Nanobody variants against a Vibrio lytic transglycosylase

The starting design was a nanobody (VHH) modelled against a Vibrio lytic transglycosylase, or possibly one domain of it, with its three CDR loops and part of its framework resting on helices and adjoining loops.

Target sequence: MSMLRKIVLTLSLFSSVALANSHKQIYEDVEQKHNIPKEVLYALALTETGITTDEGQFMPWSYTLNWRGISYRFNSKSSACESLEWILTVSNAVDIGETQLHWKYHNKATGSACDYFDRDIAINRSAEVMNDCYKKHSNWIKAAGCYHRPAGGELAKIYEMKYLTHLKNVLNQEW

Starting design: DVQLQASGGGSVQAGGSLRLSCVASQNISSFDVLGWYRQVPGSQRERVALILYDFTRYAGSVEGRFTISRDNAKNSIYLQMNNLKPEDSAVYYCRAGTYSVYWGQGTQVTVSS

The two are predicted to dock like this:
Amino acid sequence: MSMLRKIVLTLSLFSSVALANSHKQIYEDVEQKHNIPKEVLYALALTETGITTDEGQFMPWSYTLNWRGISYRFNSKSSACESLEWILTVSNAVDIGETQLHWKYHNKATGSACDYFDRDIAINRSAEVMNDCYKKHSNWIKAAGCYHRPAGGELAKIYEMKYLTHLKNVLNQEW
Amino acid sequence: DVQLQASGGGSVQAGGSLRLSCVASQNISSFDVLGWYRQVPGSQRERVALILYDFTRYAGSVEGRFTISRDNAKNSIYLQMNNLKPEDSAVYYCRAGTYSVYWGQGTQVTVSS
Repeated sequence: MSMLRKIVLTLSLFSSVALANSHKQIYEDVEQKHNIPKEVLYALALTETGITTDEGQFMPWSYTLNWRGISYRFNSKSSACESLEWILTVSNAVDIGETQLHWKYHNKATGSACDYFDRDIAINRSAEVMNDCYKKHSNWIKAAGCYHRPAGGELAKIYEMKYLTHLKNVLNQEW
Repeated sequence: DVQLQASGGGSVQAGGSLRLSCVASQNISSFDVLGWYRQVPGSQRERVALILYDFTRYAGSVEGRFTISRDNAKNSIYLQMNNLKPEDSAVYYCRAGTYSVYWGQGTQVTVSS
């Protein structure tokens, strides 16, 4: 009885800590490289692709496409990339990956569109874009609006409100 | 251009306390990011504590022991460090800003067992 309880508690604690640290580690690495708070970037990813997994965790989803206003989520990079390659035969107006980088505007920053399903490539690029937007607005919430809608206006303001909600949630929780 | 002057470091026994101060040359109320970082030789500078807007954030290793605060009237940022451990020994740097990042010159904290 006690040995089984100790084993179950130990495995549960290690599993929960390992899962939380592993998917968020890239945000710590990008914070270090780009001088942008990891919470700002993680809130952006949650705003763009946040989903509750079968395990009940709210987290961003790397294998996400948005085309013509419709979101498509995939279980693998290969299936996501197959769909993306088909879309690219007819359009460059597609949002790709964990942070929904729009291919029309971000195609010169990487060698292949499917690279934006790779988390370190996508999140590093998003940090660059967020920092460029911060230079313009001197405010992370307005920078997120700029990320989503560089032209500004009402769509940017709507996004800012959604982003602020996620940022507050991120800032109120343990990392 | 903003200049940050860090002070309050020193030598202390494990379990002791120190309070770091960082005085800015101009108004800090306009910065959305204020923080304290630390670095040991051969390692990258790591975030210890952050004020982002009205929120405070801490590294897991210092949660519950360290407290970041600000005094806008004195243009100052503080780090209260309690229950210090030998692994807290480092050079501590204050930070202001994100785009134009300003760093203090550092203040050494040494914790002996």

Numbering is sequential along each chain, with no antibody scheme. All structures and effects on binding here were computed, not measured, each effect reflecting how a structure prediction model judged the interface.

The binder's CDR1 and CDR3 lay near target Tyr134, with CDR3 also reaching Asn35 and Trp140. CDR2 covered target Trp140, Ile141, Lys168 and Leu171, while framework Arg47 formed salt bridges with target Glu31 and Glu39. Each variant was made from, and compared with, the best design so far, called the working design.

The first variant combined Tyr53His and Phe55Ile in CDR2. Tyr53 had packed against target Trp140 and Ile141 and hydrogen-bonded to the Trp140 backbone, while Phe55 lay on target Lys168 and Leu171. The predicted effect was strongly negative. No reliable pose emerged, perhaps because smaller side chains covered this largely hydrophobic surface poorly.

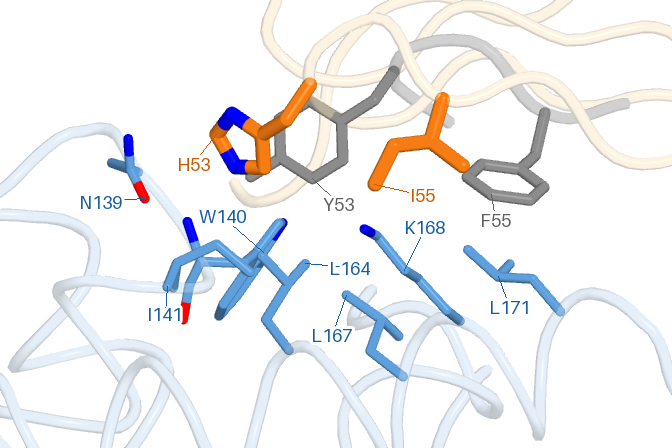
Tyr53His and Phe55Ile near target Trp140, Ile141, Lys168 and Leu171, with old side chains gray, new ones orange and target residues blue. Each close-up shows one of several predicted models, with close polar atoms joined by dashes; the text goes by what most predictions agree on, which may be fewer bonds.

Val33Gly removed a CDR1 side chain that only grazed target Pro37 and Trp140. It was predicted to improve binding and was carried forward. Gly33 made no steady contact, but binder Thr98 gained packing on target Pro37 and a hydrogen bond to Trp140, while leaving Tyr134. Binder Arg95 also shifted its hydrogen bond from the backbone of target Asn35 to the side chain. Removing the valine may have given CDR3 room to settle.

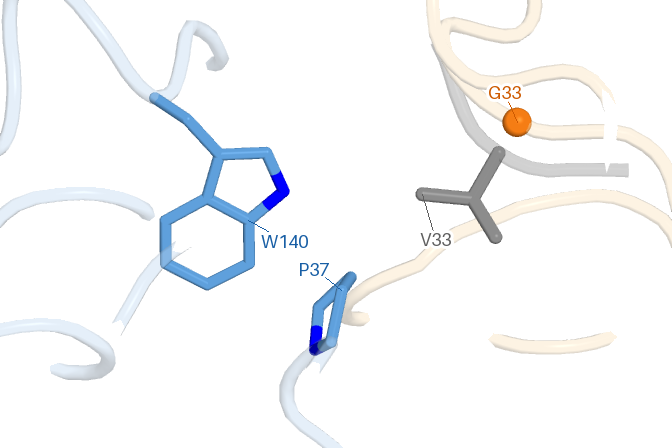
Val33Gly beside target Pro37 and Trp140.

Asp32Met replaced the CDR1 residue that hydrogen-bonded to and packed against target Tyr134. This was expected to hurt binding badly, and the binder could not be placed with confidence. Methionine is longer and a poor hydrogen-bond acceptor, so it probably could not stand in for the carboxylate.

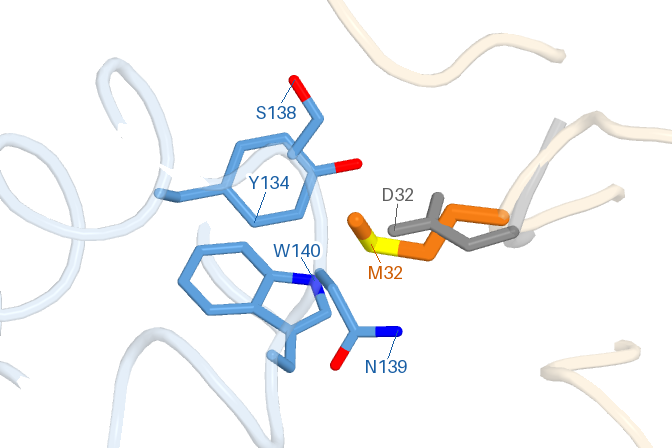
Asp32Met in an overlay of the two designs, near target Tyr134 and Trp140.

Phe55Gly took away the ring lying across target Lys168, Leu171 and Asn172. It was predicted to impair binding severely. The model found no convincing pose, which suggests that covering this stretch of helix mattered.

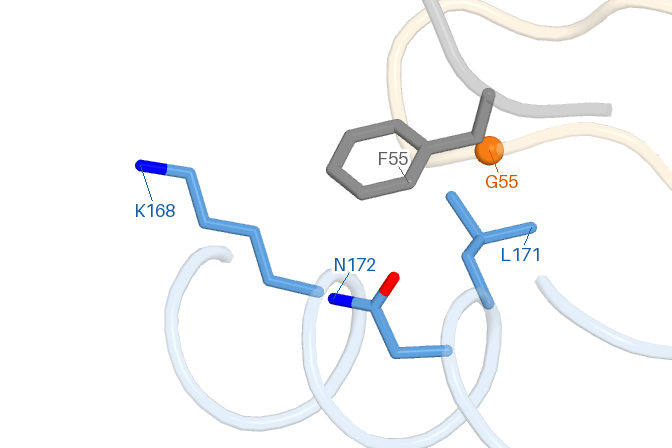
Phe55Gly, with the designs overlaid, at target Lys168, Leu171 and Asn172.

Tyr53Leu came together with Arg57Tyr. Tyr53 sat on target Trp140 and Ile141. Arg57, also in CDR2, formed a salt bridge with target Glu39, packed on Glu39 and Leu171, and hydrogen-bonded to the backbone of Leu171 and Gln173. The predicted effect was sharply negative, with no dependable pose. Losing the hydroxyl, the positive charge or both could have been responsible.

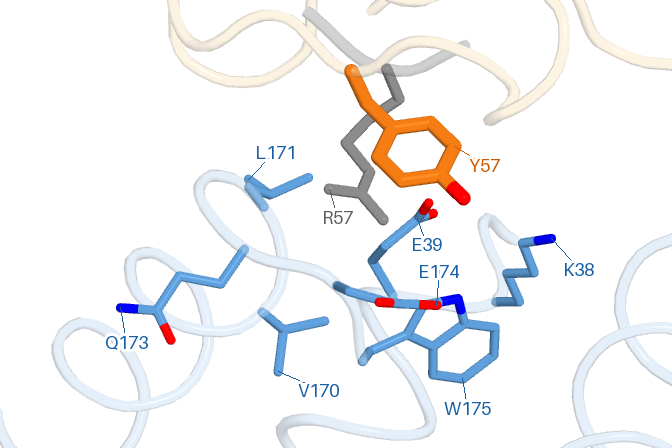
Arg57Tyr near target Glu39, Leu171 and Gln173.

Another variant paired Phe55Tyr with Thr98Trp. Phe55 covered target Lys168, Leu171 and Asn172, and Thr98 in CDR3 touched target Pro37 and hydrogen-bonded to Trp140. The pair was expected to help, and both changes entered the working design. Tyr55 kept the same partners, while Trp98 spread over target Asn35, Ile36, Pro37, Tyr134 and Trp140. Binder Tyr99 and Val101 lost contact with target Asn131 and Asn35, respectively. A broad ring plausibly suits a patch of proline and aromatics, although neither change was tested alone.

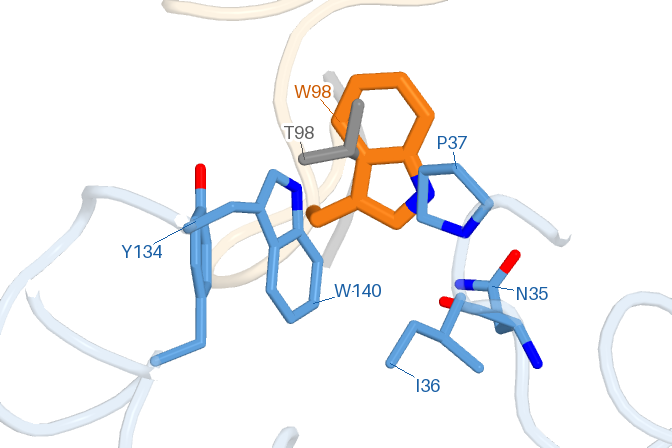
Thr98Trp among target Asn35, Ile36, Pro37, Tyr134 and Trp140.

Tyr53Thr and Tyr55Asn put small polar residues in place of the rings covering target Trp140, Ile141 and Leu167, and Lys168, Leu171 and Asn172, respectively. Binding was predicted to be impaired. The binder took a different pose, with Thr53 just brushing target Trp67 and Arg68, and Asn55 against Val90. The rings had probably helped hold CDR2 at the original site.

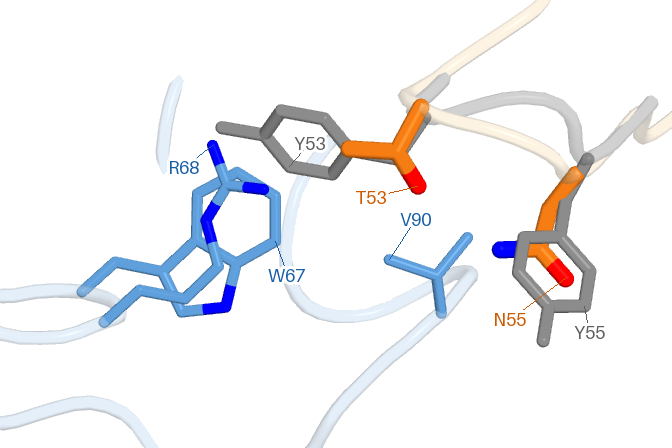
Tyr53Thr and Tyr55Asn in an overlay of the two designs, with target Trp67, Arg68 and Val90.

Arg57Gly removed the side chain that paired with target Glu39 and hydrogen-bonded to the backbone of Leu171 and Gln173. On its own, this had a strongly negative predicted effect and left no trustworthy pose. Arginine likely suited the spot because its long, charged side chain could reach both the acid and the backbone carbonyls.

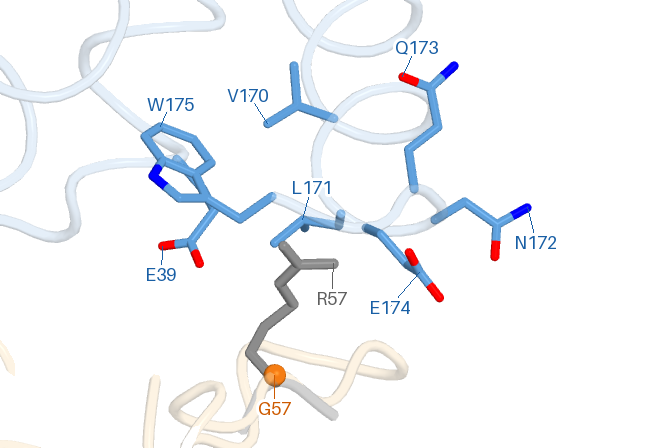
Arg57Gly, with the designs overlaid, near target Glu39, Leu171 and Gln173.

Gly97Ser added a side chain at a CDR3 position with no steady target contact. It was expected to hurt. Ser97 hydrogen-bonded to and packed on target Tyr134, and a few contacts appeared elsewhere, but binder Trp98 lost its packing on target Pro37 and Tyr134, and binder Arg57 its packing on Glu39. The new bond apparently came at the cost of a better-seated tryptophan.

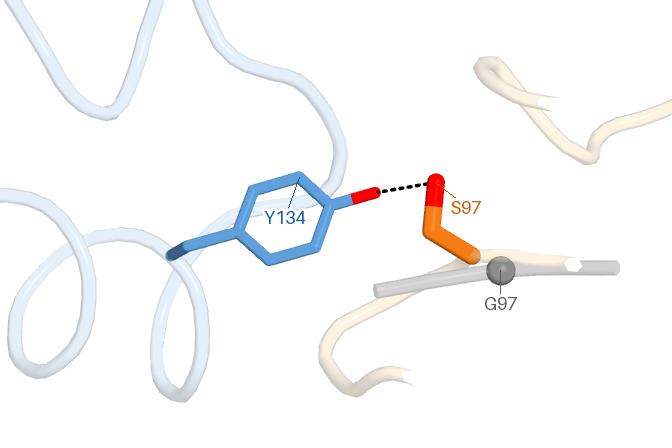
Gly97Ser beside target Tyr134.

Tyr99Asp changed a CDR3 residue resting on target Tyr134 and Lys135. The predicted effect was about neutral, and the working design stayed as it was. Asp99 touched the same residues, suggesting that a ring was not needed here.

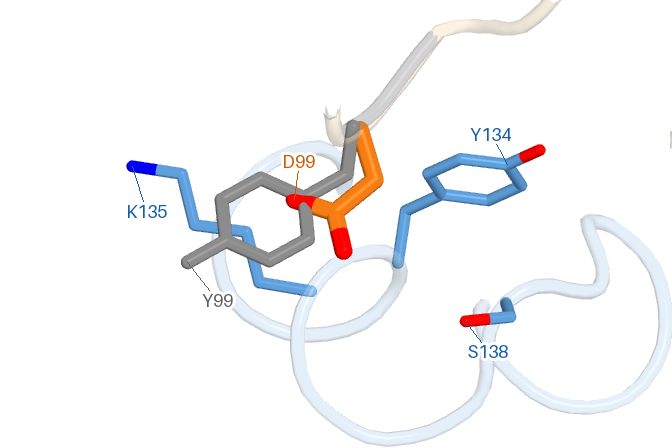
Tyr99Asp near target Tyr134 and Lys135.

Tyr55Phe was combined with Trp98Asn. Tyr55 lay on target Lys168, Leu171 and Asn172, and Trp98 on the patch around Pro37, Tyr134 and Trp140. The variant was predicted to impair binding greatly and had no reliable pose. Phenylalanine had been tolerated at binder position 55 earlier, so the small, polar Asn98 was the likelier cause.

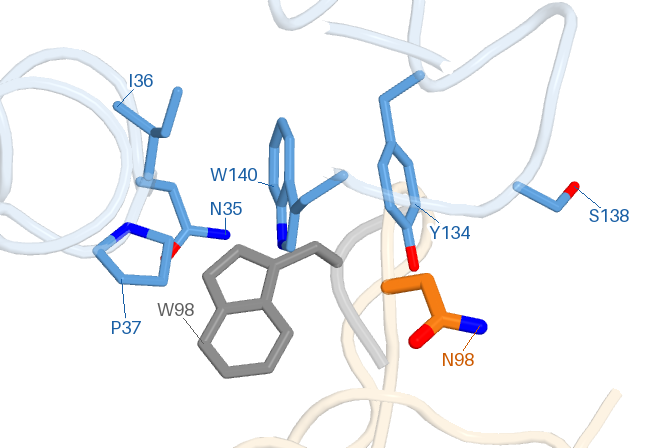
Trp98Asn near target Pro37, Tyr134 and Trp140.

Asp54Gly, Tyr99Gly and Ser100Gln were made together. Asp54 in CDR2 and Ser100 in CDR3 had no steady contacts, while Tyr99 packed on target Tyr134 and Lys135. The predicted effect was positive, and all three were kept. Gly99 scarcely reached target Tyr134 and the other two made no lasting contact, so the contacts did not explain the gain. The glycines may have eased the loops' shapes, but no single change could be credited.

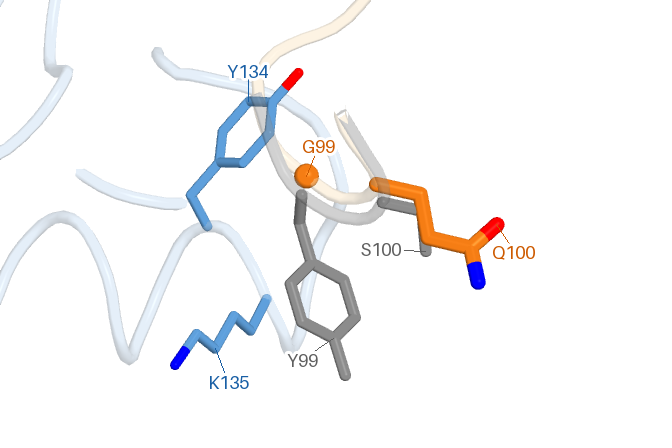
Tyr99Gly and Ser100Gln near target Tyr134 and Lys135.

Trp98Tyr swapped the ring that now lay on target Pro37, Tyr134 and Trp140. Predicted binding was essentially unchanged, and tryptophan was retained. Tyr98 met the same residues plus target Asn35, so either aromatic seemed able to cover the patch.

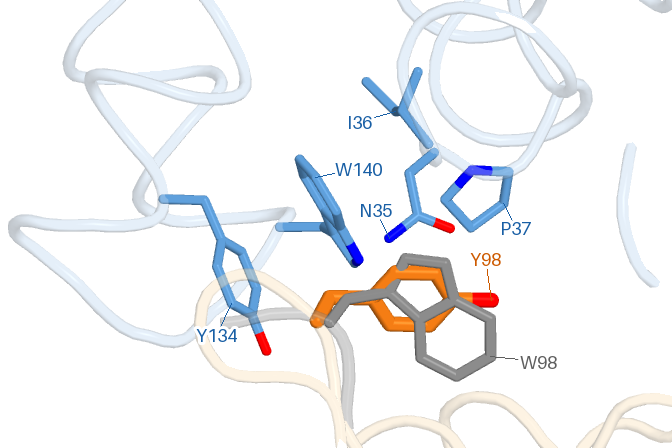
Trp98Tyr among target Asn35, Pro37, Tyr134 and Trp140.

Arg57Asn and Trp98Asn replaced the binder's link to target Glu39, Leu171 and Gln173, and its ring on Pro37, Tyr134 and Trp140. Together they were expected to hurt considerably. No pose was predicted with confidence. Asparagine lacks the charge and reach of arginine and the surface of tryptophan, and either loss may have sufficed.

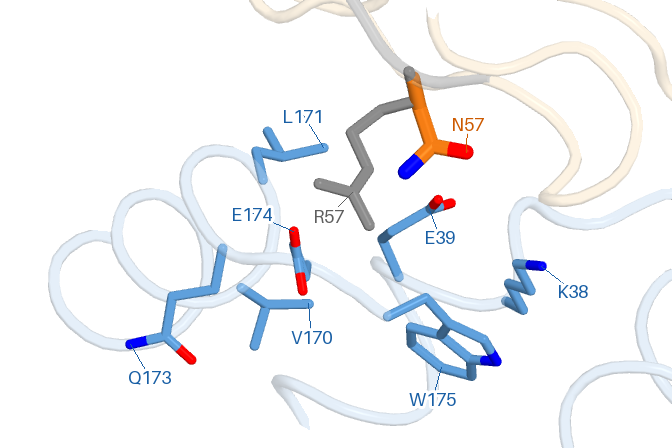
Arg57Asn in an overlay of the two designs, near target Glu39, Leu171 and Gln173.

Trp98Ile placed a branched aliphatic residue where the ring had met target Pro37, Tyr134 and Trp140. Its predicted effect was strongly negative. The binder moved, with Ile98 packing on target Trp67 and Tyr72 and forming a backbone hydrogen bond to Ser83. Hydrophobicity alone seemed insufficient at the original patch. Size could not be the whole explanation, since threonine had held the pose in earlier designs, perhaps aided by its hydroxyl.

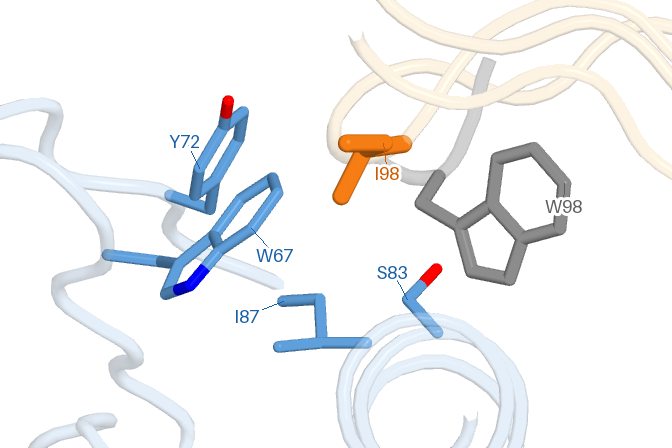
Trp98Ile, with the designs overlaid, and target Trp67, Tyr72 and Ser83.

Leu52Tyr, Tyr53Phe and Tyr55Leu reworked CDR2. Leu52 had touched target Leu171, Tyr53 had packed around Trp140 and bonded to its backbone, and Tyr55 had covered Lys168, Leu171 and Asn172. The combination was predicted to impair binding heavily and gave no credible pose. Crowding at binder position 52, the missing hydroxyl at 53 and the lost ring at 55 were all possible causes.

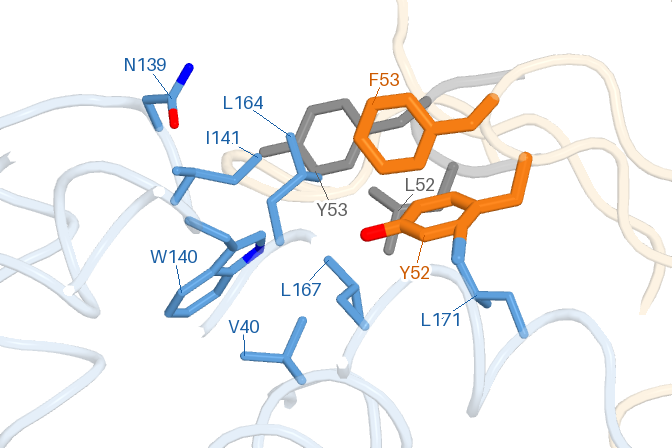
Leu52Tyr and Tyr53Phe near target Trp140, Ile141, Leu167 and Leu171.

Tyr53Gln altered only the residue that packed on target Trp140, Ile141 and Leu167 and bonded to the Trp140 backbone. It was expected to hurt. Gln53 packed on target Ile141 and Leu171 without that bond, while binder Asp32 traded its hydrogen bond to target Tyr134 for one to the Trp140 backbone. Tyrosine probably fitted better because it offered a ring and a hydroxyl together.

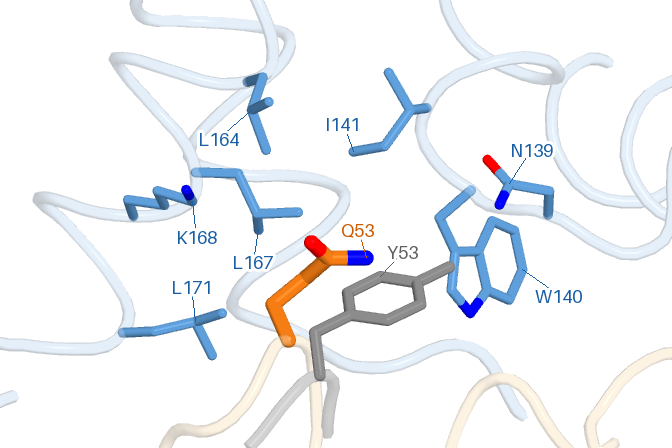
Tyr53Gln near target Trp140, Ile141, Leu167 and Leu171.

The best design overall carried Val33Gly, Asp54Gly, Phe55Tyr, Thr98Trp, Tyr99Gly and Ser100Gln. Its interface was modelled with confidence, and it was predicted to bind far better than the starting design.

Final design: DVQLQASGGGSVQAGGSLRLSCVASQNISSFDGLGWYRQVPGSQRERVALILYGYTRYAGSVEGRFTISRDNAKNSIYLQMNNLKPEDSAVYYCRAGWGQVYWGQGTQVTVSS

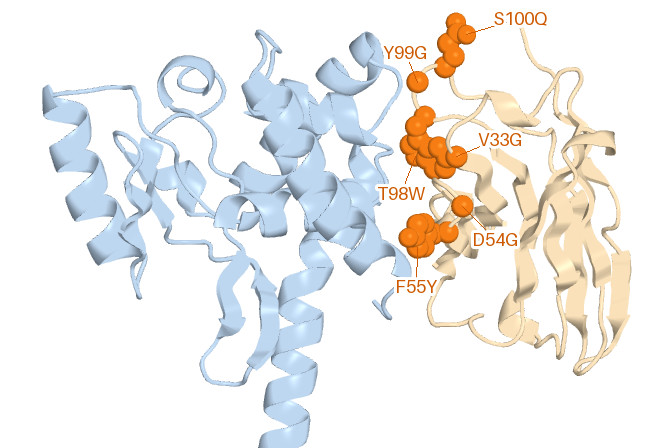
The whole final complex, with the target pale blue, the binder pale orange and side chains that differ from the start as orange spheres.

Against this target, the predictions favored aromatic side chains on the hydrophobic patches, flanked by specific polar contacts. On the binder, that meant tyrosine at 53 for target Trp140, Ile141 and Leu167, tyrosine or phenylalanine at 55 over target Lys168 and Leu171, and tryptophan or tyrosine at 98 for target Pro37, Tyr134 and Trp140. They also favored binder Asp32 as a hydrogen-bond partner for target Tyr134, and binder Arg57 for target Glu39 and the backbone of Leu171 and Gln173. Binder Leu52 and framework Gln44, Arg45 and Arg47 made contacts too, but were never tested individually.

Glycine was preferred at binder positions 33 and 97, while 99 tolerated very different residues. The predictions argued against stripping the CDR2 rings, removing the charge at 32 or 57, putting isoleucine or probably asparagine at 98, and adding a hydrogen bond that disturbed neighboring packing.